# Antibody Fv design against brain chitinase and chia

Target sequence (brain chitinase and chia, from Eumetazoa): MKSFLRSVILLVTTVLMSNVSARNWREGDGGLVRWDFDCNFNRHDIQFMPSLPEQCGGVCIANRRCTHFTHSGGTCALKRNTGSSFREDSLSGHTCGFVLNRSGQPLP

Starting Fv: VH: EVQLVESGGGLVQPGGSLRLSCAASGFTFDDYVMNWVRQAPGKGLEWVSYIHVSTGNTYYADSVKGRFTISRDNAKNSLYLQMNSLRAEDTAVYYCARLIFQSDDDGSEEYKAYWGQGTLVTVSS VL: DIVMTQSPLSLPVTPGEPASISCRSSQSLLFDDDVTLLDWYLQKPGQSPQLLIYLGSNRASGVPDRFSGSGSGTDFTLKISRVEAEDVGVYYCMQYKQSITFGQGTRLEIK

In silico complex, binder last:
Amino acid sequence: MKSFLRSVILLVTTVLMSNVSARNWREGDGGLVRWDFDCNFNRHDIQFMPSLPEQCGGVCIANRRCTHFTHSGGTCALKRNTGSSFREDSLSGHTCGFVLNRSGQPLP
Amino acid sequence: EVQLVESGGGLVQPGGSLRLSCAASGFTFDDYVMNWVRQAPGKGLEWVSYIHVSTGNTYYADSVKGRFTISRDNAKNSLYLQMNSLRAEDTAVYYCARLIFQSDDDGSEEYKAYWGQGTLVTVSS
Amino acid sequence: DIVMTQSPLSLPVTPGEPASISCRSSQSLLFDDDVTLLDWYLQKPGQSPQLLIYLGSNRASGVPDRFSGSGSGTDFTLKISRVEAEDVGVYYCMQYKQSITFGQGTRLEIK
Repeated sequence: MKSFLRSVILLVTTVLMSNVSARNWREGDGGLVRWDFDCNFNRHDIQFMPSLPEQCGGVCIANRRCTHFTHSGGTCALKRNTGSSFREDSLSGHTCGFVLNRSGQPLP
Repeated sequence: EVQLVESGGGLVQPGGSLRLSCAASGFTFDDYVMNWVRQAPGKGLEWVSYIHVSTGNTYYADSVKGRFTISRDNAKNSLYLQMNSLRAEDTAVYYCARLIFQSDDDGSEEYKAYWGQGTLVTVSS
Repeated sequence: DIVMTQSPLSLPVTPGEPASISCRSSQSLLFDDDVTLLDWYLQKPGQSPQLLIYLGSNRASGVPDRFSGSGSGTDFTLKISRVEAEDVGVYYCMQYKQSITFGQGTRLEIK
């Protein structure tokens, strides 16, 4: 009986944590950026430039209008959404991320 | 009004060095990616290098990689191209340019590209 | 490396007639199947290049309505509906999806 209750508590806790954070974001750019592989933010583009994937977060930081970014195919797409949230998709070959403490956070 | 003014071109022997400068005015220089583009006499445009809005993030064409160094001084609104180990095929007019698309804060698209008048570099014995 | 190929390289046109310039890329210039990372420039005789079309189809400020850009993926077209004497020069397409590359140029001349 205790083993079953512990299993139920662990399952509920795991499901709740999964629902709050659907993606394990990685830290980047001195802790100012959260990013991941195989991810894409659609629309809200404010700037496009060629870059290496690892440079895109720093470029976003340097542009104060930039809230989030996607990198694909040698291109850094900087984005601005000042709303309360934005949603990423899983997409192979793309890297995406956002700058902490700017408007908008990815949905859990 | 936006102005880009190149200087530092001239005649140099093969294997020599030359430093180009571009003075920028009429816009917030710190906010823009800046480019060097060259054009050999009678030929088409060839992109050379660009530098991001902050120092340290640079890109180069394969033809100049390892020989040319782009840099910027945001306090002086200036862009530079250090050219080393020059070859005859580097002979060209060198343009300073602001090329890459950028929209403003309200989402309106006000894309304008600007080029300087160019400075001639001649590499000849 | 993305190679940009223009055709024709030389384009003589009678004033008042249409002109069409083709640009082809070795790889798709679409970002996220939506945004075309291709610009068109005109270099008039003795001048620095000037922007005509950005992001595939948008006319730059001050560019006459007779200029239009179209295409998708790897094939792009600049059209001039009625060529005027002031349109003489060399037209370049430019990609910036991976590094930056220009086409070879198309020289437009009045017959």

The site centred on the target strand from Ile46 to Pro50. On one side, the VH loops reached the helical residues Val59 and Ala62 and the nearby Arg65. On the other, the VL loops covered Thr70, Ser72, Thr75 and Ala77 and extended to His94. Both chains met at target Phe48.

Binder residues are marked VH or VL, and numbering is sequential along each chain. Nothing here was measured in an experiment: all structures and effects on binding were computed predictions. Each step was made on the best design so far, called the baseline, and compared with it.

## The central strand

Step 1, VH S103N, ranked about the same as the starting design and was not kept. Serine and asparagine at this CDR-H3 position both made a backbone hydrogen bond to the backbone of target Ile46, a bond that needs no particular side chain. An added bond from the loop's backbone to target Arg65 brought no evident benefit.

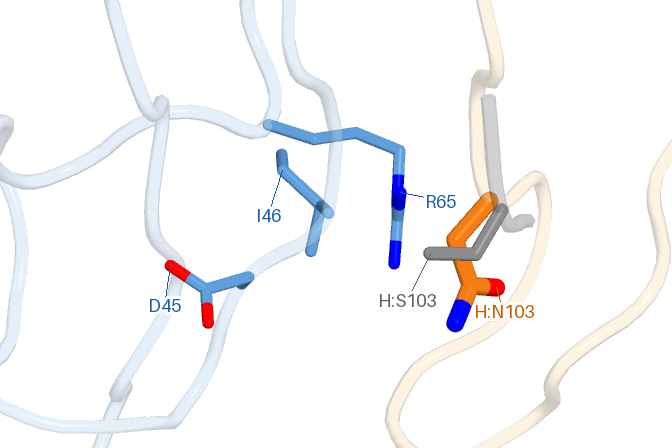
VH S103N, with the old side chain in gray, the new one in orange, and target Asp45, Ile46 and Arg65 in blue. Only one of the repeated predictions is pictured each time, with dashes for its possible hydrogen bonds; the text counts only contacts that most of the models share.

Step 2, VH Y50A, ranked far better and became the baseline. The CDR-H2 tyrosine had rested on target Pro50 and hydrogen-bonded to its backbone, whereas alanine made no lasting contact. Elsewhere, VH Thr55 reached target Val59, VH Tyr59 bonded to the Pro50 backbone, and the backbone of VH Asp31 bonded to target Gln47, although VH Ile100 left target Met49. The bulky ring may have kept the surrounding loops from settling, despite its own contacts.

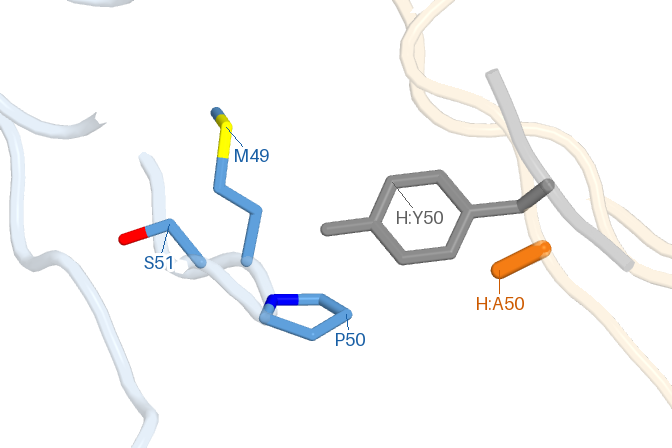
VH Y50A beside target Met49, Pro50 and Ser51.

Step 3, VL L37F, was predicted to be very harmful and was dropped. Leucine in CDR-L1 had lain against target Phe48, and phenylalanine touched target Thr75 as well. Across the interface, however, VH Val33 lost target Met49, and VH His52 and Thr55 lost target Val59. A larger side chain here probably shifted the Fv at the expense of VH.

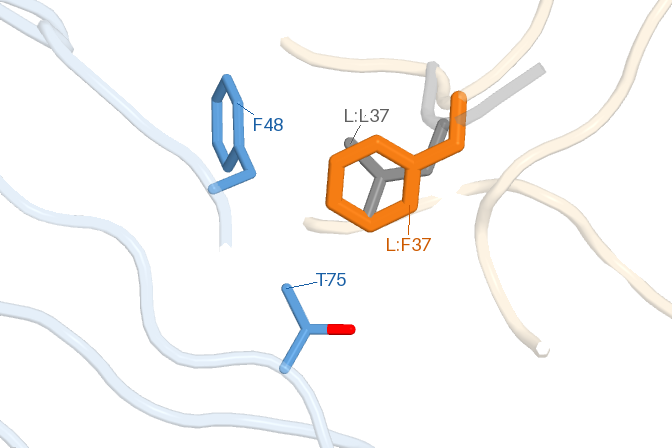
VL L37F with target Phe48 and Thr75.

## The strand and its polar flanks

Step 4 combined VH I100F/S103Y with VL D32E, and the result, expected to be a stronger binder, became the baseline. VH Phe100 lay on target Pro50, where isoleucine had touched target Phe48. VH Tyr103 kept the backbone bond to target Ile46 but lost the one that serine had by then formed to target Arg65.

Like the aspartate before it, VL Glu32 touched target Asn40, formed a salt bridge with target Lys79 and sat near the like-charged target Asp45. It also hydrogen-bonded to target Thr70 and, through its backbone, to target His94. Its longer reach may have helped, but no single replacement could be credited.

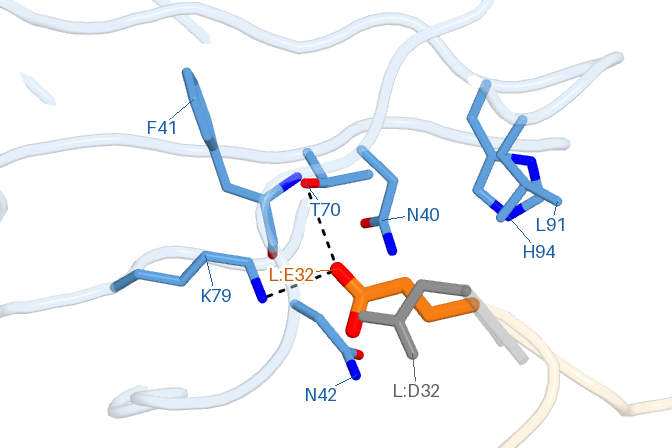
VL D32E among target Asn40, Thr70, Lys79 and His94.

Step 5, VL K97Y, made the design more likely to bind, by the model, and was carried forward. Lysine in CDR-L3 had engaged target Gly74 and Thr75 only through its backbone. Tyrosine preserved those bonds, lay against target Ser72 and Gly73, and hydrogen-bonded to Ser72 and the Gly73 backbone. Such small residues leave the main chain exposed, which plausibly suited a flat ring with a polar tip.

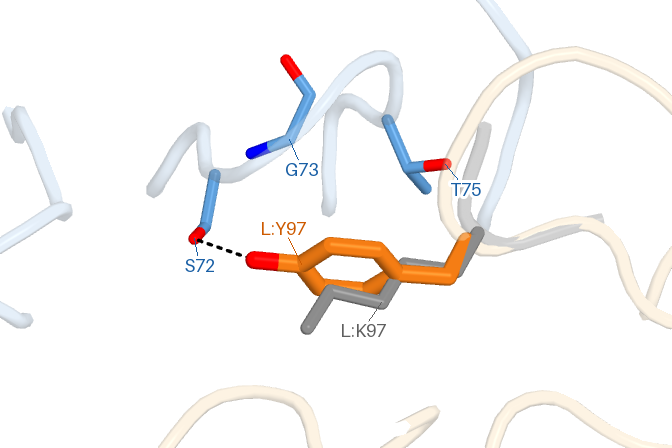
VL K97Y at target Ser72, Gly73 and Thr75.

Step 6, VH D105E, left the ranking essentially unchanged, so aspartate stayed. It had only grazed target Arg65 from CDR-H3, and glutamate found no stable partner. Lengthening the acid did not restore the salt bridge seen in the starting design.

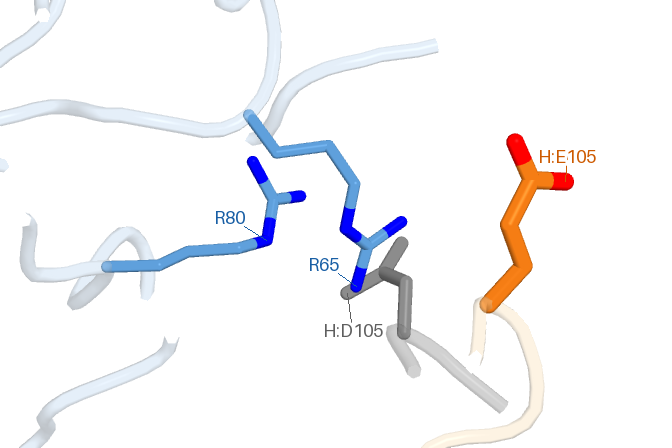
VH D105E near target Arg65 and Arg80.

Step 7, VH F100L, was predicted to be harmless but no improvement, and the baseline stood. Leucine covered target Pro50 as phenylalanine had, suggesting that a nonpolar side chain sufficed without an aromatic ring.

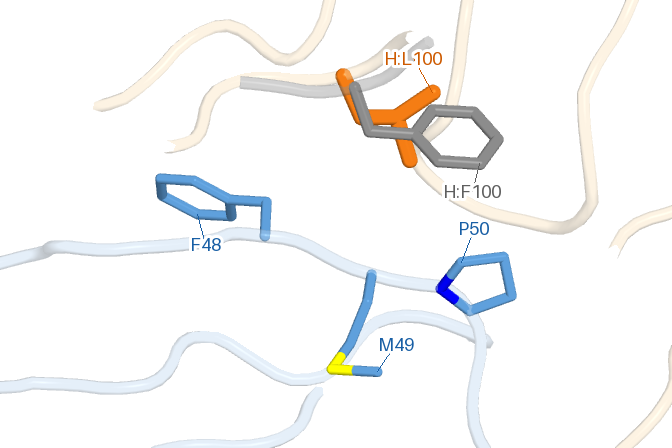
VH F100L alongside target Phe48, Met49 and Pro50.

Step 8, VH S54T with VL L37I/Y96W, ranked far worse and was discarded. VH position 54 only brushed target Ala62 with either residue. VL Ile37 kept target Phe48 but lost Thr75, while VL Trp96 retained its backbone bond to Thr75 and added packing along target Phe48, Met49 and Pro50. Meanwhile, the contacts that VH Asp31, Thr55 and Tyr59 had gained in step 2 disappeared. Bulk near the central strand may again have displaced VH, though the replacements were not tested separately.

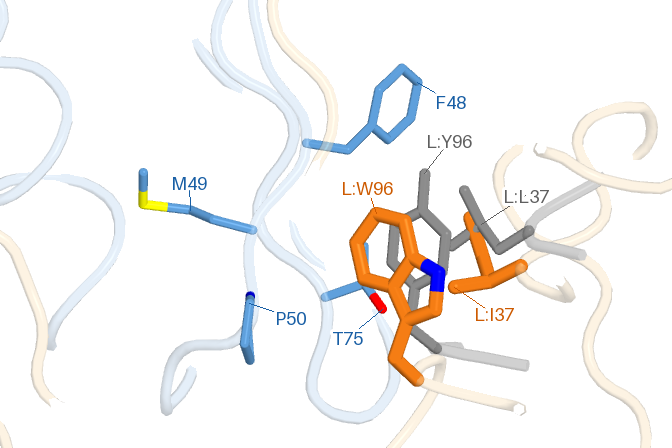
VL L37I/Y96W with target Phe48, Met49, Pro50 and Thr75.

## The target's loops and helix

Step 9, VL E32D/D34G/Y97I, was expected to give a weaker binder and was not adopted. VL Asp32 lost the glutamate's contacts with target Asn40, Thr70, Lys79 and His94, yet remained near the negative charge of target Asp45. VL Gly34 gave up a faint contact with target Asn42, and VL Ile97 kept only the backbone bonds to target Gly74 and Thr75. Lost polar contacts at either VL 32 or VL 97 could have explained the decline.

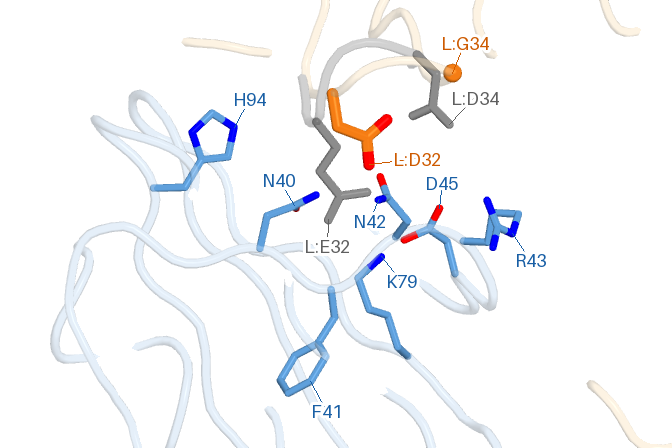
VL E32D/D34G near target Asn40, Asn42, Asp45, Lys79 and His94.

With step 10, VH T55L/Y59R plus VL Y97F, the design was far less likely to bind, by the model, and the baseline was retained. VH Leu55 still touched target Val59 and added Ala62. VH Arg59, however, merely skimmed target Pro50 to Leu52, where tyrosine had packed closely and bonded to the Pro50 backbone and target Gln55. VL Phe97 still lay on target Gly73 but, lacking a hydroxyl, lost the hydrogen bonds to it and to target Ser72. Removing either tyrosine may have been costly, and a penalty from the leucine could not be excluded.

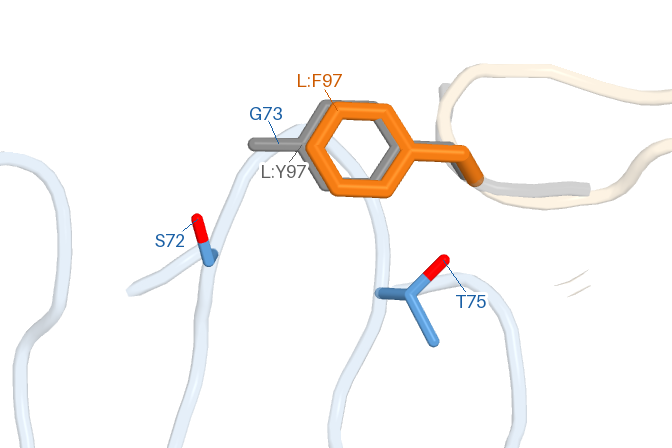
VL Y97F beside target Ser72, Gly73 and Thr75.

Step 11, VH V33I, ranked level with the baseline and was not kept. The larger CDR-H1 side chain touched target Pro50 as well as Met49, while VH Tyr59 lost its bond to the Pro50 backbone. The gain and loss may have cancelled, or both may have been minor.

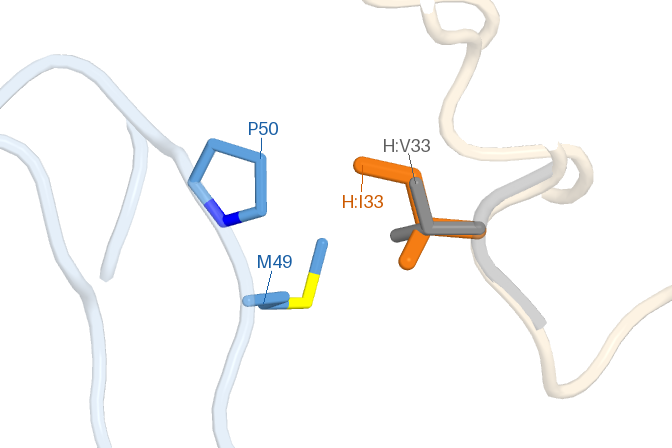
VH V33I next to target Met49 and Pro50.

Step 12, VH T55S, was predicted to be strongly harmful, and threonine remained. It had packed against Val59 on the target helix, whereas serine, which lacks its methyl group, held no steady contact. The bond to the target Pro50 backbone also passed from VH Tyr59 to VH His52. Since Tyr59 had lost that bond without penalty in step 11, the missing nonpolar contact was the likelier cause.

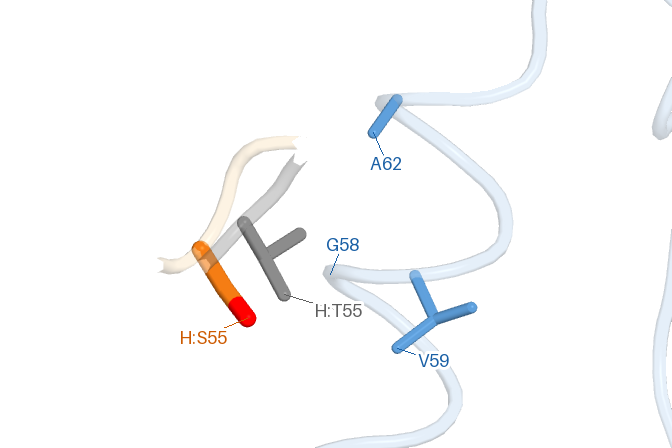
VH T55S facing target Gly58, Val59 and Ala62.

## The rim and the Ser72 turn

Step 13, VL D33E, made no clear difference to the ranking and was set aside. Aspartate had touched target Leu91, while glutamate instead approached the like-charged target Asp89. The exchange looked unfavorable, and the contacts did not explain why it was tolerated.

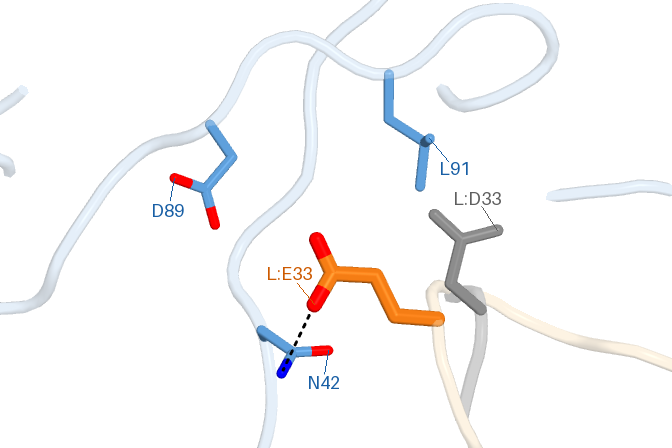
VL D33E with target Asn42, Asp89 and Leu91.

Step 14, VH D105F, was predicted to be neutral, leaving the baseline in place. Phenylalanine spread over target Ile46, Arg65 and Arg80, where aspartate had scarcely reached Arg65. Together with step 6, this suggested that neither charge nor added packing counted for much here.

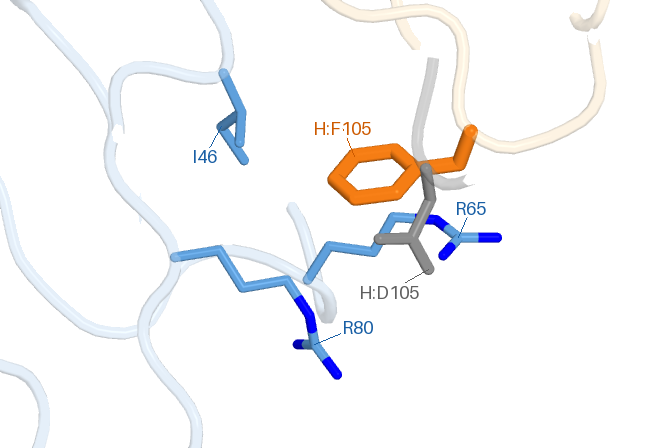
VH D105F among target Ile46, Arg65 and Arg80.

Step 15, VL Y97V, ranked worse and was rejected. Valine kept the backbone bond to target Thr75 but lost the tyrosine's contacts with target Ser72, Gly73 and Gly74. A short, branched side chain apparently could not cover the turn, consistent with isoleucine in step 9.

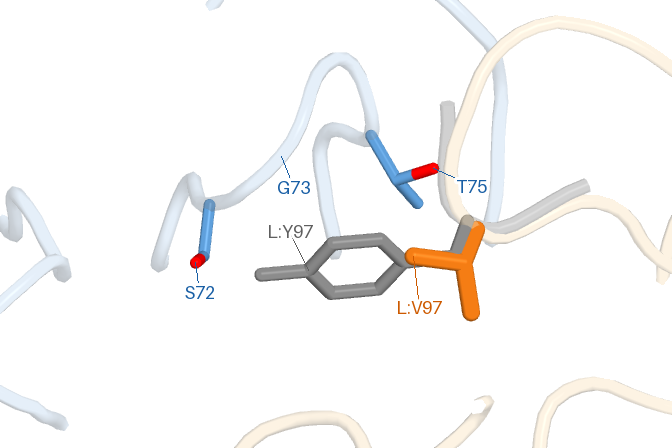
VL Y97V at target Ser72, Gly73 and Thr75.

## The whole interface

The best design was the baseline set in step 5, carrying VH Y50A/I100F/S103Y and VL D32E/K97Y. It ranked far better than the start, and its interface was predicted with confidence.

Final Fv: VH: EVQLVESGGGLVQPGGSLRLSCAASGFTFDDYVMNWVRQAPGKGLEWVSAIHVSTGNTYYADSVKGRFTISRDNAKNSLYLQMNSLRAEDTAVYYCARLFFQYDDDGSEEYKAYWGQGTLVTVSS VL: DIVMTQSPLSLPVTPGEPASISCRSSQSLLFEDDVTLLDWYLQKPGQSPQLLIYLGSNRASGVPDRFSGSGSGTDFTLKISRVEAEDVGVYYCMQYYQSITFGQGTRLEIK

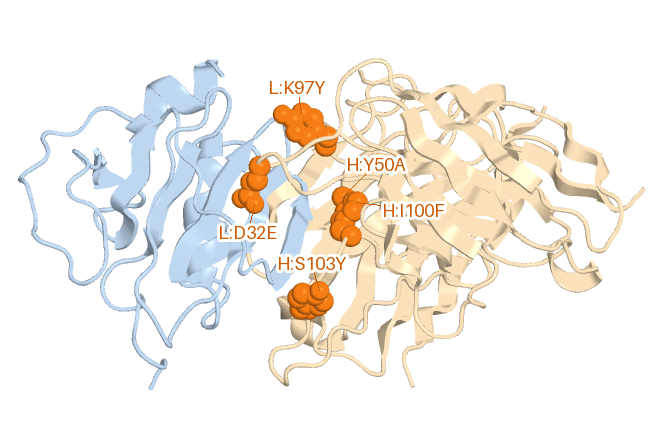
The final complex, with the target in pale blue, the binder in pale orange and the side chains that differ from the start as orange spheres.

The predictions favored a close but uncrowded fit along the central strand. VH Phe101 and Tyr103 paired with its backbone, VH Gln102 bonded to target Gln47, and VL Phe31, Val35 and Leu37 gathered around target Phe48. Alanine was much preferred to tyrosine at VH 50, while either phenylalanine or leucine served at VH 100.

On the flanks, the clearest preferences were threonine at VH 55, against target Val59, and tyrosine at VL 97, offering both a ring and a hydroxyl to the Ser72 turn. Glutamate at VL 32 and tyrosine at VH 59 were supported only by combined replacements. VH 33, VH 105 and VL 33 tolerated the changes tried without gain.

The predictions argued against trimming VH 55 or VL 97, and against extra bulk at VL 37 and possibly VL 96, where new local contacts came with the loss of VH contacts elsewhere.